# Antibody mutations against a DUF86 domain-containing protein from Campylobacterales

Target sequence: MSNIQLHLEALIECIDKIEKYSKDFLSADEFYHDSKSFDASMMQFVVIGETISRLDDDFKNQQSQIPWQKIKDFRNIIAHDYFGIDPEEIWDIIQGKLIPLKKEILKILHVQKV

Starting Fv, with VH and VL each numbered sequentially: VH: EVQLVESGGGLVKPGGSLKLSCTASGFTFRLKPMSWVRQTPEKRLEWVAFIDPGGSKIYYPDTVKGRFTISRDNAENTLYLQMSSLKSEDTAIYYCARGRFGVLAYWGLGTTLTVSS VL: DIQMTQSPSSLSASLGGRVTITCKASQDIEKFLAWYQHKPGKGPRLLIHYTSNLEPGIPSRFSGSGSGRDYSFSISNLEPEDVATYYCLQYYNLLSFGAGTKLELK

In silico complex, binder last:
Amino acid sequence: MSNIQLHLEALIECIDKIEKYSKDFLSADEFYHDSKSFDASMMQFVVIGETISRLDDDFKNQQSQIPWQKIKDFRNIIAHDYFGIDPEEIWDIIQGKLIPLKKEILKILHVQKV
Amino acid sequence: EVQLVESGGGLVKPGGSLKLSCTASGFTFRLKPMSWVRQTPEKRLEWVAFIDPGGSKIYYPDTVKGRFTISRDNAENTLYLQMSSLKSEDTAIYYCARGRFGVLAYWGLGTTLTVSS
Amino acid sequence: DIQMTQSPSSLSASLGGRVTITCKASQDIEKFLAWYQHKPGKGPRLLIHYTSNLEPGIPSRFSGSGSGRDYSFSISNLEPEDVATYYCLQYYNLLSFGAGTKLELK
Repeated sequence: MSNIQLHLEALIECIDKIEKYSKDFLSADEFYHDSKSFDASMMQFVVIGETISRLDDDFKNQQSQIPWQKIKDFRNIIAHDYFGIDPEEIWDIIQGKLIPLKKEILKILHVQKV
Repeated sequence: EVQLVESGGGLVKPGGSLKLSCTASGFTFRLKPMSWVRQTPEKRLEWVAFIDPGGSKIYYPDTVKGRFTISRDNAENTLYLQMSSLKSEDTAIYYCARGRFGVLAYWGLGTTLTVSS
Repeated sequence: DIQMTQSPSSLSASLGGRVTITCKASQDIEKFLAWYQHKPGKGPRLLIHYTSNLEPGIPSRFSGSGSGRDYSFSISNLEPEDVATYYCLQYYNLLSFGAGTKLELK
């Protein structure tokens, strides 16, 4: 099993955890005020950034459909100013960005398998 | 549409007081950190106050600390800046700004304070 | 306090040209640097956050780069609507703006 495959599977696991932690809420406000679910989800964003750092630059350059640098930048911003977090922007990312990201990662894993 | 509308500017003598207001619409005000920033006559931008969504974390630069008080009314979607012991150096256009992860993403049009004898 | 040194204080350039503005921080600000456009009678407009991330709706002819203490902002293919004053902002520790750069077209 390649290191690339292991890291991509770790990314999918993080996305799945965020989806699990957030699925029972109807709004950003509701999600933010459940501090256990919110903080657990934020930790997964940090792990995503760490995992992306372990992928080599040549691989990431070949997969330009994934905004690797923007994802890493987002983790750095969260880690720096946790109290300045915008819960509605977090919610919008969870609702609109994670499933498309997961689909792109799964496409890469399918090619690796074949 | 995000709108921030400042009001309450005017002419005040040195040593005087004035309260600025900023009415917010088009977003969930109680979830956003807010700041006041001023533009001096020399066209410099200076941050003057920050308040987090819940009102529990408040920051000022040393230049205004002890003279300016930021506050918010989340039920009325309104941000305030109470200014006292005003100096000629406080003459500026005062902007209300909505924070996003520490950066100031949306700004109002500003309200002018003139401190002059 | 983190001081930001912005250069130049003013620029004059031709339509379709390219300009570059720099900001130097008094300490490492770890890419927590934003760029604003300000026109008279309006509030400042956020163009770029975290050194190089364009805000939604900002054209790709605007760009930013840098690390550590040294940051750059460029506008290519200059258009008449780019006449404005541009400011950098560090938001690593509290908030500090550069002194501004006034851009004019020839």

All structures here are predicted, and each mutation's effect is inferred from a computed assessment of the interface, not measured.

## VH P33N and G102T

The starting Fv is the first template. What happens when its CDR-H1 and CDR-H3 gain small polar side chains?

Prediction: The pair is computed to be strongly favorable. VH Thr102 trades glycine's backbone hydrogen bond to target Asp81 for packing against target Phe83, while VH Asn33 only grazes the same loop. VH Phe50 and Tyr59 also meet Phe83, suggesting that enclosing this ring helps, although VH Arg100 loses its salt bridge. Both mutations enter the template.

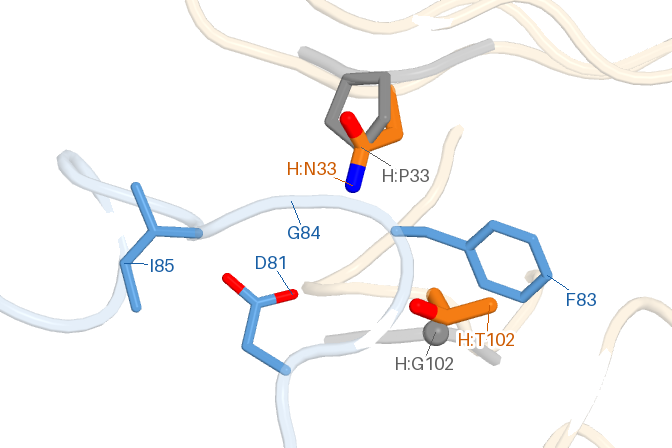
VH P33N and G102T near Asp81, Phe83, Gly84 and Ile85, with old side chains gray, new ones orange and target residues blue. Each close-up shows one of several predicted models, with close polar atoms joined by dashes; the text counts only contacts that most of the models share.

## VL Y50W and L94I

How do a larger ring in CDR-L2 and a differently branched side chain in CDR-L3 fare?

Prediction: This candidate is computed to be strongly unfavorable. In the template, VL Tyr50 lies against target Asp73 and Ile77 and hydrogen-bonds to Asn76, while VL Leu94 touches target Phe83. Changed shapes may disturb either site, but the mutant has no reliable placement to inspect. The template stays.

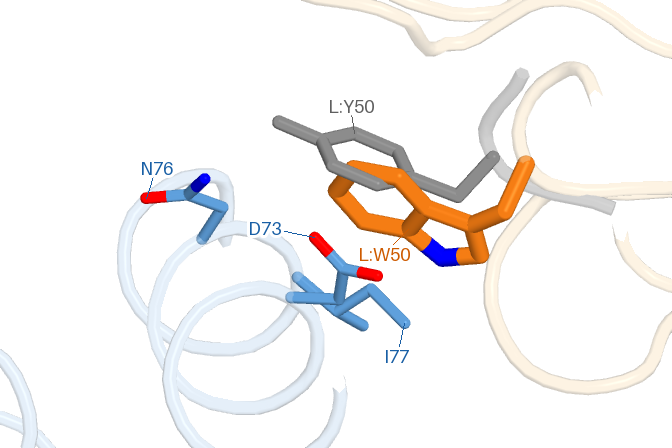
VL Y50W beside target Asp73, Asn76 and Ile77.

## VH T28Q and VL F32L

What follows from lengthening a polar CDR-H1 residue and making a CDR-L1 ring aliphatic?

Prediction: The effect is computed to be strongly unfavorable, and neither mutation is kept. VH Gln28 preserves threonine's hydrogen bond to target Glu88. VL Leu32 still meets target His80 but loses Ile77, suggesting that phenylalanine's broad face is useful for spanning them.

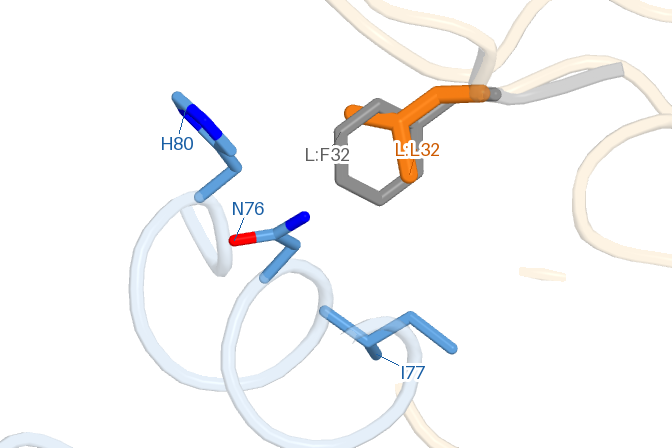
VL F32L near target Asn76, Ile77 and His80.

## VH R30K and I58K, VL N53S and L94G

What do lysines in CDR-H1 and CDR-H2 do alongside smaller CDR-L2 and CDR-L3 residues?

Prediction: The set is computed to be unfavorable and is dropped. VH Lys30 keeps the salt bridge to target Asp29, and VH position 58 stays off the interface. The losses seem to lie in VL: Ser53 lacks asparagine's hydrogen bond to target Asp73, and Gly94 exchanges packing on target Phe83 for a backbone hydrogen bond to Tyr82.

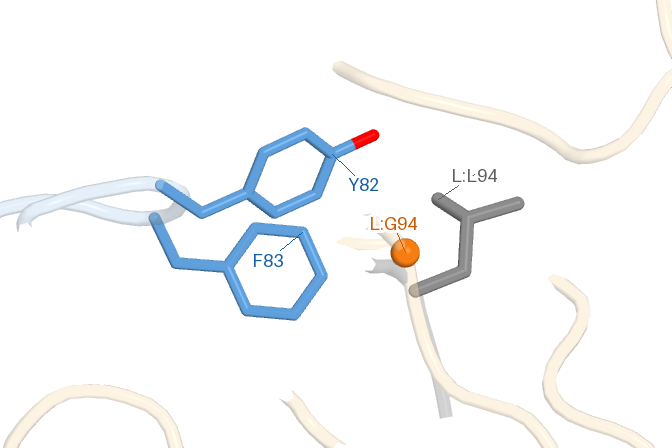
VL L94G beside target Tyr82 and Phe83.

## VH Y59V and T102Y

What if CDR-H2 gives up a tyrosine and CDR-H3 acquires one?

Prediction: The exchange is computed to be strongly unfavorable, so the template stands. VH Val59 no longer reaches target Phe83, and VH Tyr102 lies against target Asp81 and Gly84 instead of that ring. VH Phe50 and VL Leu94 lose Phe83 too, plausibly dismantling a hydrophobic cluster.

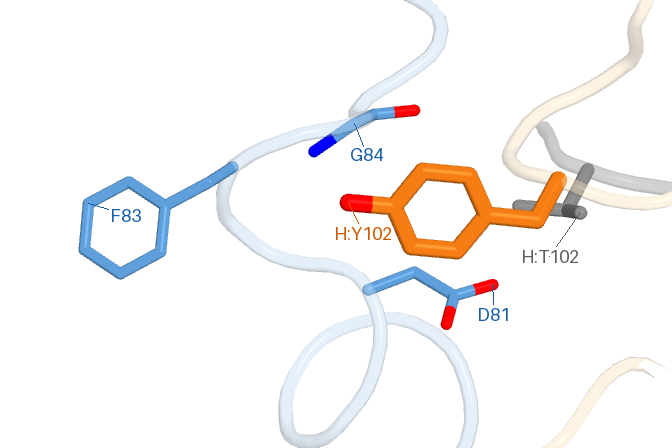
VH T102Y among target Asp81, Phe83 and Gly84.

## VH D52E and VL Y92H

How does the interface respond to a longer acid in CDR-H2 and a smaller ring in CDR-L3?

Prediction: Together they are computed to be unfavorable, and both are discarded. VH Asp52 and VL Tyr92 merely brush target Phe83 and Tyr82, respectively; their replacements make no lasting contact. VL Tyr50 loses its hydrogen bond to target Asn76, but VH Thr102 gains hydrogen bonding to target Asp81, leaving the cause unclear.

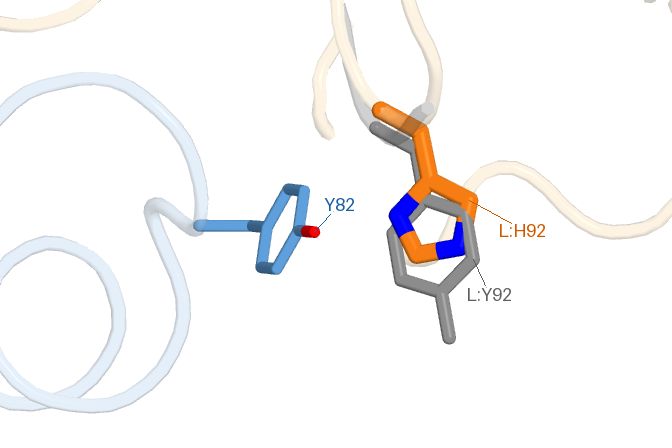
VL Y92H near target Tyr82.

## VH R100K and VL L94G

What comes of swapping basic residues in CDR-H3 while removing a CDR-L3 side chain?

Prediction: This pairing is computed to be unfavorable and is not retained. VH Lys100 rests against target Glu89 as arginine does, whereas VL Gly94 loses target Phe83. Both candidates with VL L94G fall behind, hinting that leucine's nonpolar contact matters.

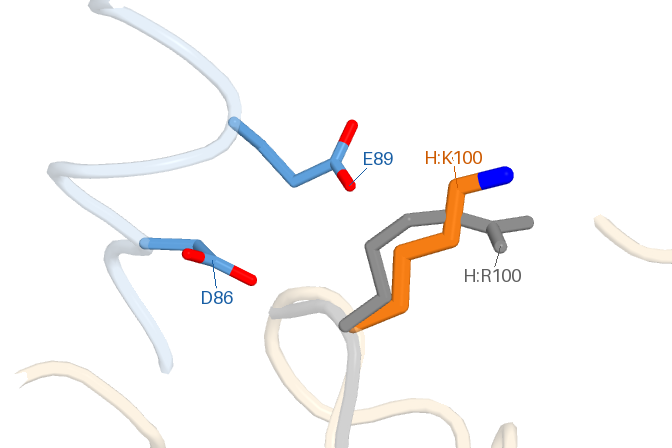
VH R100K beside target Asp86 and Glu89.

## VH Y59N and F101G

What happens when aromatic residues in CDR-H2 and CDR-H3 become asparagine and glycine?

Prediction: The result is computed to be strongly unfavorable, leaving the template unchanged. VH Phe101 nestles among target Phe74, Ile77, Ile78, Ile85 and Ile90 and makes a backbone hydrogen bond to Asp86. Glycine only skims Gly84 and Asp86, probably leaving a hydrophobic pocket empty. VH Asn59 also loses target Phe83.

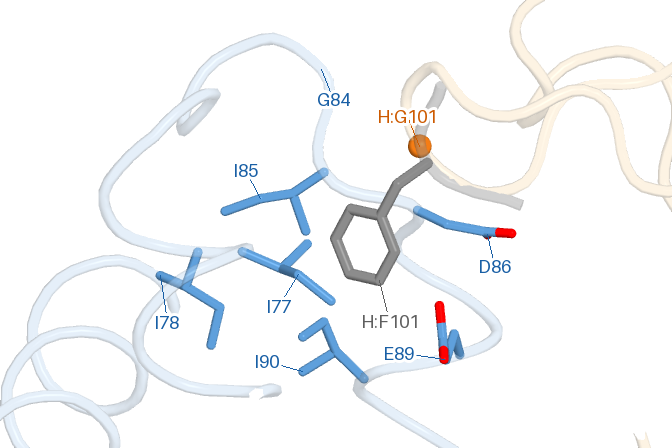
VH F101G amid target Ile77, Ile78, Ile85, Asp86 and Ile90.

## VH L31T, VL F32R, Y92L and L94K

How does a more polar CDR-H1 combine with leucine in CDR-L3 and added positive charge in CDR-L1 and CDR-L3?

Prediction: The combination is computed to be strongly unfavorable and is set aside. In the template, VH Leu31 meets target Asp29 and VL Tyr92 grazes target Tyr82. VL Phe32 and Leu94 cover target Ile77 and Phe83, nonpolar surfaces that may suit charges poorly. The mutant's placement is too uncertain to confirm this.

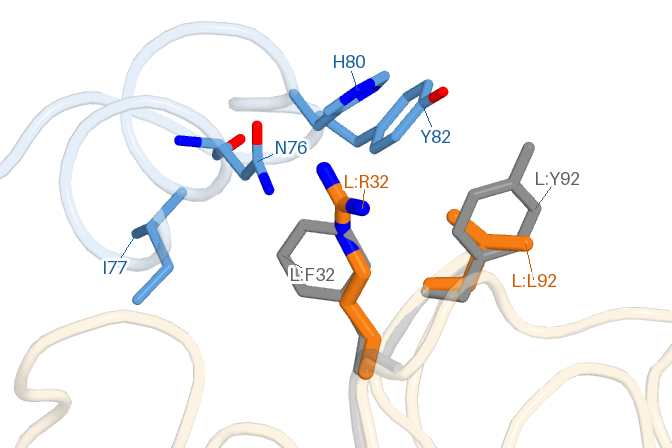
VL F32R and Y92L, overlaid on the template's pose, near target Asn76, Ile77, His80 and Tyr82.

## VH Y59W and VL Y92E

What if tyrosines in CDR-H2 and CDR-L3 become tryptophan and glutamate?

Prediction: These mutations are computed to be unfavorable; the template remains. VH Trp59 loses target Phe83 despite being aromatic, suggesting that fit matters more than ring area. VL Glu92 replaces a glancing contact with target Tyr82 by a backbone hydrogen bond to His80, apparently without compensating.

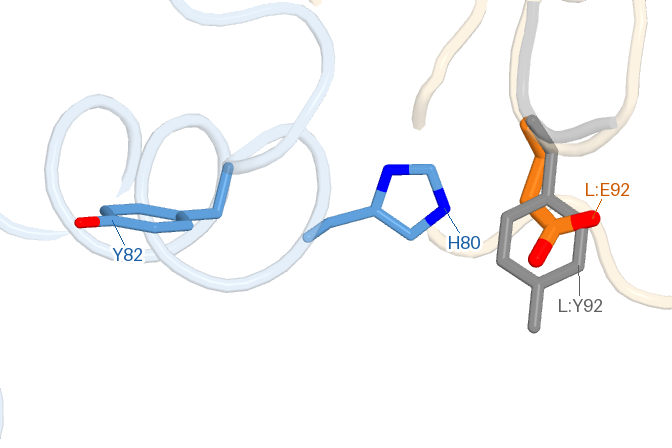
VL Y92E near target His80 and Tyr82.

## VH R30S and Y59D

How does the Fv fare with serine in CDR-H1 and aspartate in CDR-H2?

Prediction: The change is computed to be unfavorable and is not adopted. VH Ser30 cannot keep the salt bridge to target Asp29. VH Asp59 leaves target Phe83, as do VH Phe50, VH Thr102 and VL Leu94. New hydrogen bonds to target Asp81 and Gly84 seem insufficient repayment.

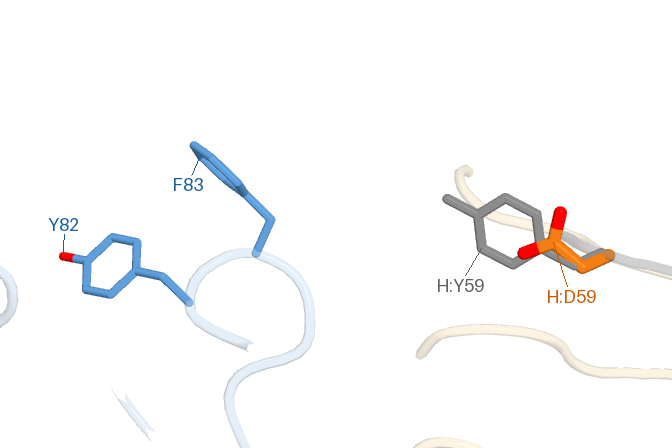
VH Y59D near target Tyr82 and Phe83.

## VH F101L and T102L, VL Y50H and Y91N

What do leucines in CDR-H3 do alongside tyrosine replacements in CDR-L2 and CDR-L3?

Prediction: This set is computed to be strongly unfavorable, and none of it is kept. VH Leu101 retains target Phe74 and Glu89 but loses the pocket's isoleucines. VH Leu102 moves from target Phe83 toward Ile77 and Ile85. VL His50 lacks the hydrogen bond to target Asn76, while VL position 91 remains marginal. Poorer pocket filling probably contributes.

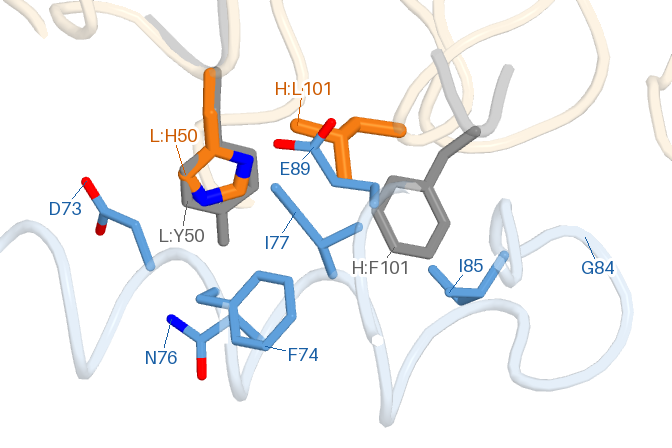
VH F101L and VL Y50H with target Asp73, Phe74, Asn76, Ile77 and Glu89.

## VH F101K and VL H49W

What follows from lysine in CDR-H3 and tryptophan in the VL framework?

Prediction: The candidate is computed to be strongly unfavorable, so the template holds. No dependable complex emerges. Lysine replacing VH Phe101 would bring charge into a hydrophobic pocket, likely at a desolvation cost. VL His49 only brushes target Ile77, and tryptophan's effect there is unresolved.

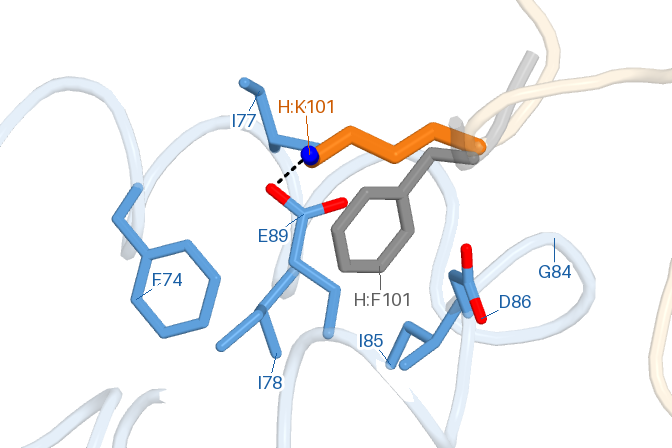
VH F101K near target Phe74, Ile77, Ile78 and Ile85.

## VH P53L and G54E

What happens when neighboring CDR-H2 residues take longer side chains?

Prediction: The pair is computed to be favorable and joins the template. Neither original residue holds a steady contact. VH Leu53 now lies against target Tyr32 and Pro87, and VH Glu54 hydrogen-bonds to that tyrosine. Together they appear to extend the interface, matching both its nonpolar surface and its polar group.

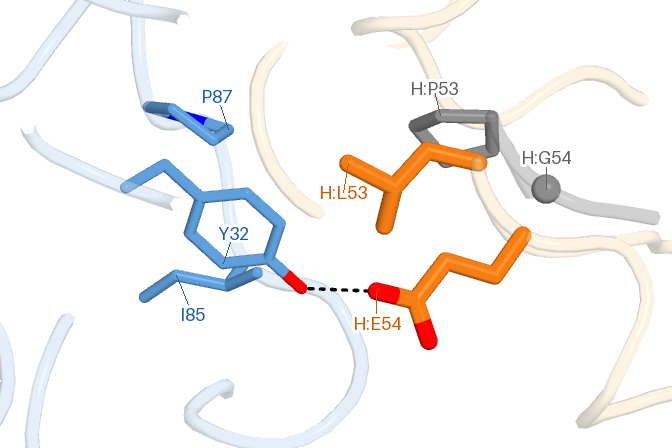
VH P53L and G54E near target Tyr32, Ile85 and Pro87.

## VH R30K, K57E and L104P, VL Y91H

How does a CDR-H2 charge reversal combine with mutations in CDR-H1, CDR-H3 and CDR-L3?

Prediction: The group is computed to be favorable, and all four mutations enter the template. VH Lys30 keeps the target Asp29 salt bridge, VH Glu57 keeps touching target Phe83, VH Pro104 stays off the interface, and VL His91 remains peripheral. Elsewhere, VH Arg100 regains its salt bridge to target Glu89 and VH Thr102 packs against target Asp81. The benefit may be indirect, and no single mutation can be credited.

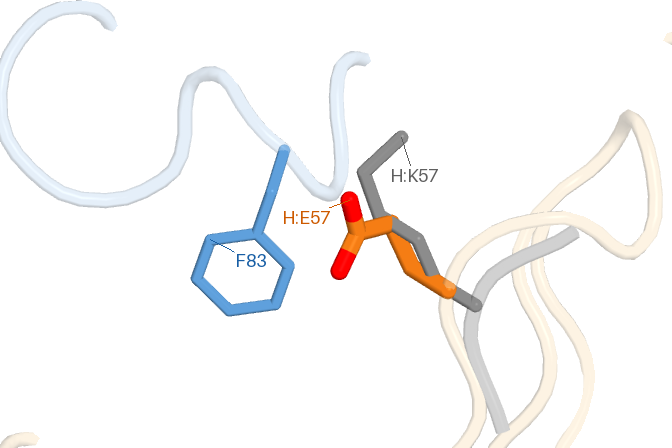
VH K57E beside target Phe83.

## VH Y59L and R100K

What do leucine in CDR-H2 and lysine in CDR-H3 do to this template?

Prediction: Their joint effect is computed to be neutral, so the template stays. VH Leu59 maintains contact with target Phe83, suggesting that a ring is not essential there. VH Lys100 touches target Glu89 without the salt bridge, and VH Glu54 loses target Tyr32, with no evident net cost.

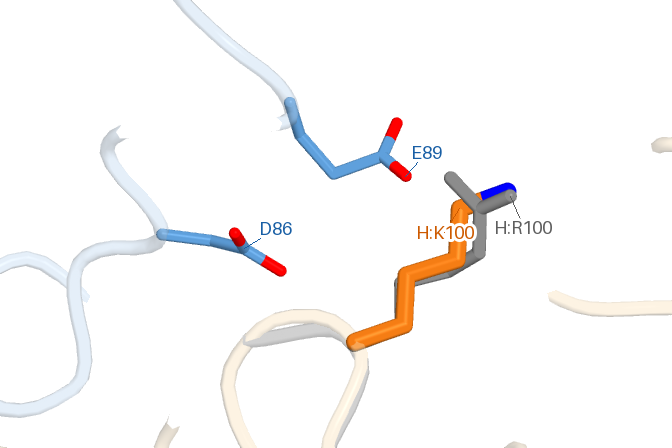
VH R100K near target Asp86 and Glu89.

## VH D52N and I58K

What if CDR-H2 loses an acid and gains a base?

Prediction: This change is computed to be neutral and is not carried forward. VH Asn52 grazes target Phe83 just as aspartate does, and VH position 58 still makes no lasting contact, which probably explains the tolerance.

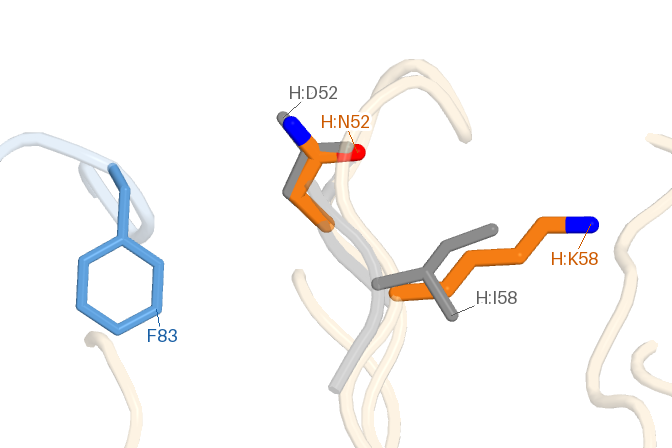
VH D52N and I58K near target Phe83.

## VH L31I, D52L, L53F and T102P

How do new nonpolar side chains across the VH CDRs fare?

Prediction: The candidate is computed to be strongly unfavorable and is dropped. VH Leu52 gains packing on target Phe83 and VH Phe53 keeps target Tyr32 and Pro87, but VH Ile31 loses target Ala28. VH Pro102 loses target Phe83 and the hydrogen bond to Asp81. Lacking both a hydroxyl and a backbone NH, proline is a plausible cause, though not an isolated one.

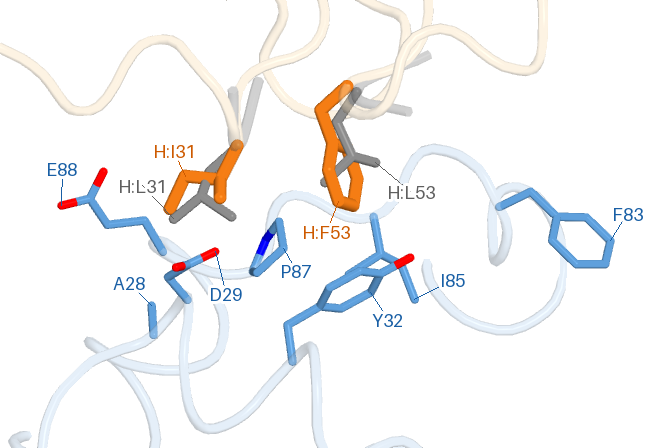
VH L31I and L53F near target Ala28, Asp29, Tyr32, Pro87 and Glu88.

## What the predictions favor

The best design carries VH R30K, P33N, P53L, G54E, K57E, G102T and L104P with VL Y91H. Relative to the start, it is computed to be strongly favorable, with a confidently modelled interface.

Final sequence: VH: EVQLVESGGGLVKPGGSLKLSCTASGFTFKLKNMSWVRQTPEKRLEWVAFIDLEGSEIYYPDTVKGRFTISRDNAENTLYLQMSSLKSEDTAIYYCARGRFTVPAYWGLGTTLTVSS VL: DIQMTQSPSSLSASLGGRVTITCKASQDIEKFLAWYQHKPGKGPRLLIHYTSNLEPGIPSRFSGSGSGRDYSFSISNLEPEDVATYYCLQHYNLLSFGAGTKLELK

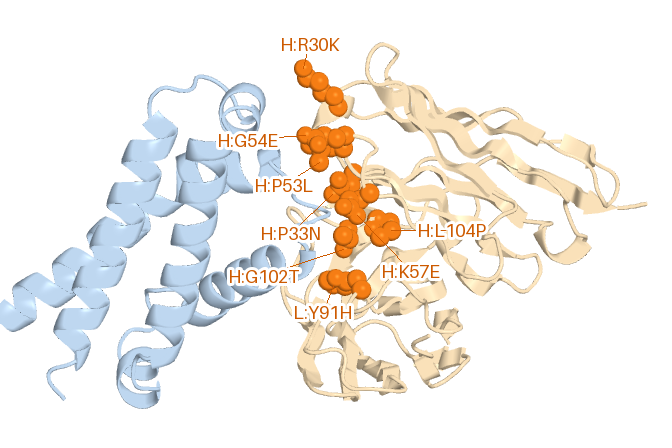
The final complex, with the target pale blue, the binder pale orange and mutated side chains as orange spheres.

The predictions favor phenylalanine at VH 101, filling the pocket around target Phe74, Ile77 and Ile85, with small, polar threonine at VH 102 beside target Asp81. Target Phe83 suits nonpolar neighbors: VH Phe50, tyrosine or leucine at VH 59, and probably VL Leu94. VL Phe32 and Tyr50 cover target Ile77, while VH Leu53 and Glu54 add target Tyr32.

Polar partners complete the interface: basic residues at VH 30, 32 and 100 face target Asp29, Asp86 and Glu89, and VH Thr28 and VL Asn53 hydrogen-bond to target Glu88 and Asp73.

Since every candidate combines mutations, individual preferences remain inferences. The predictions disfavor shrinking or charging VH Phe101, placing bulky residues or proline at VH 102, replacing VL Phe32 or Tyr50, and uncovering target Phe83.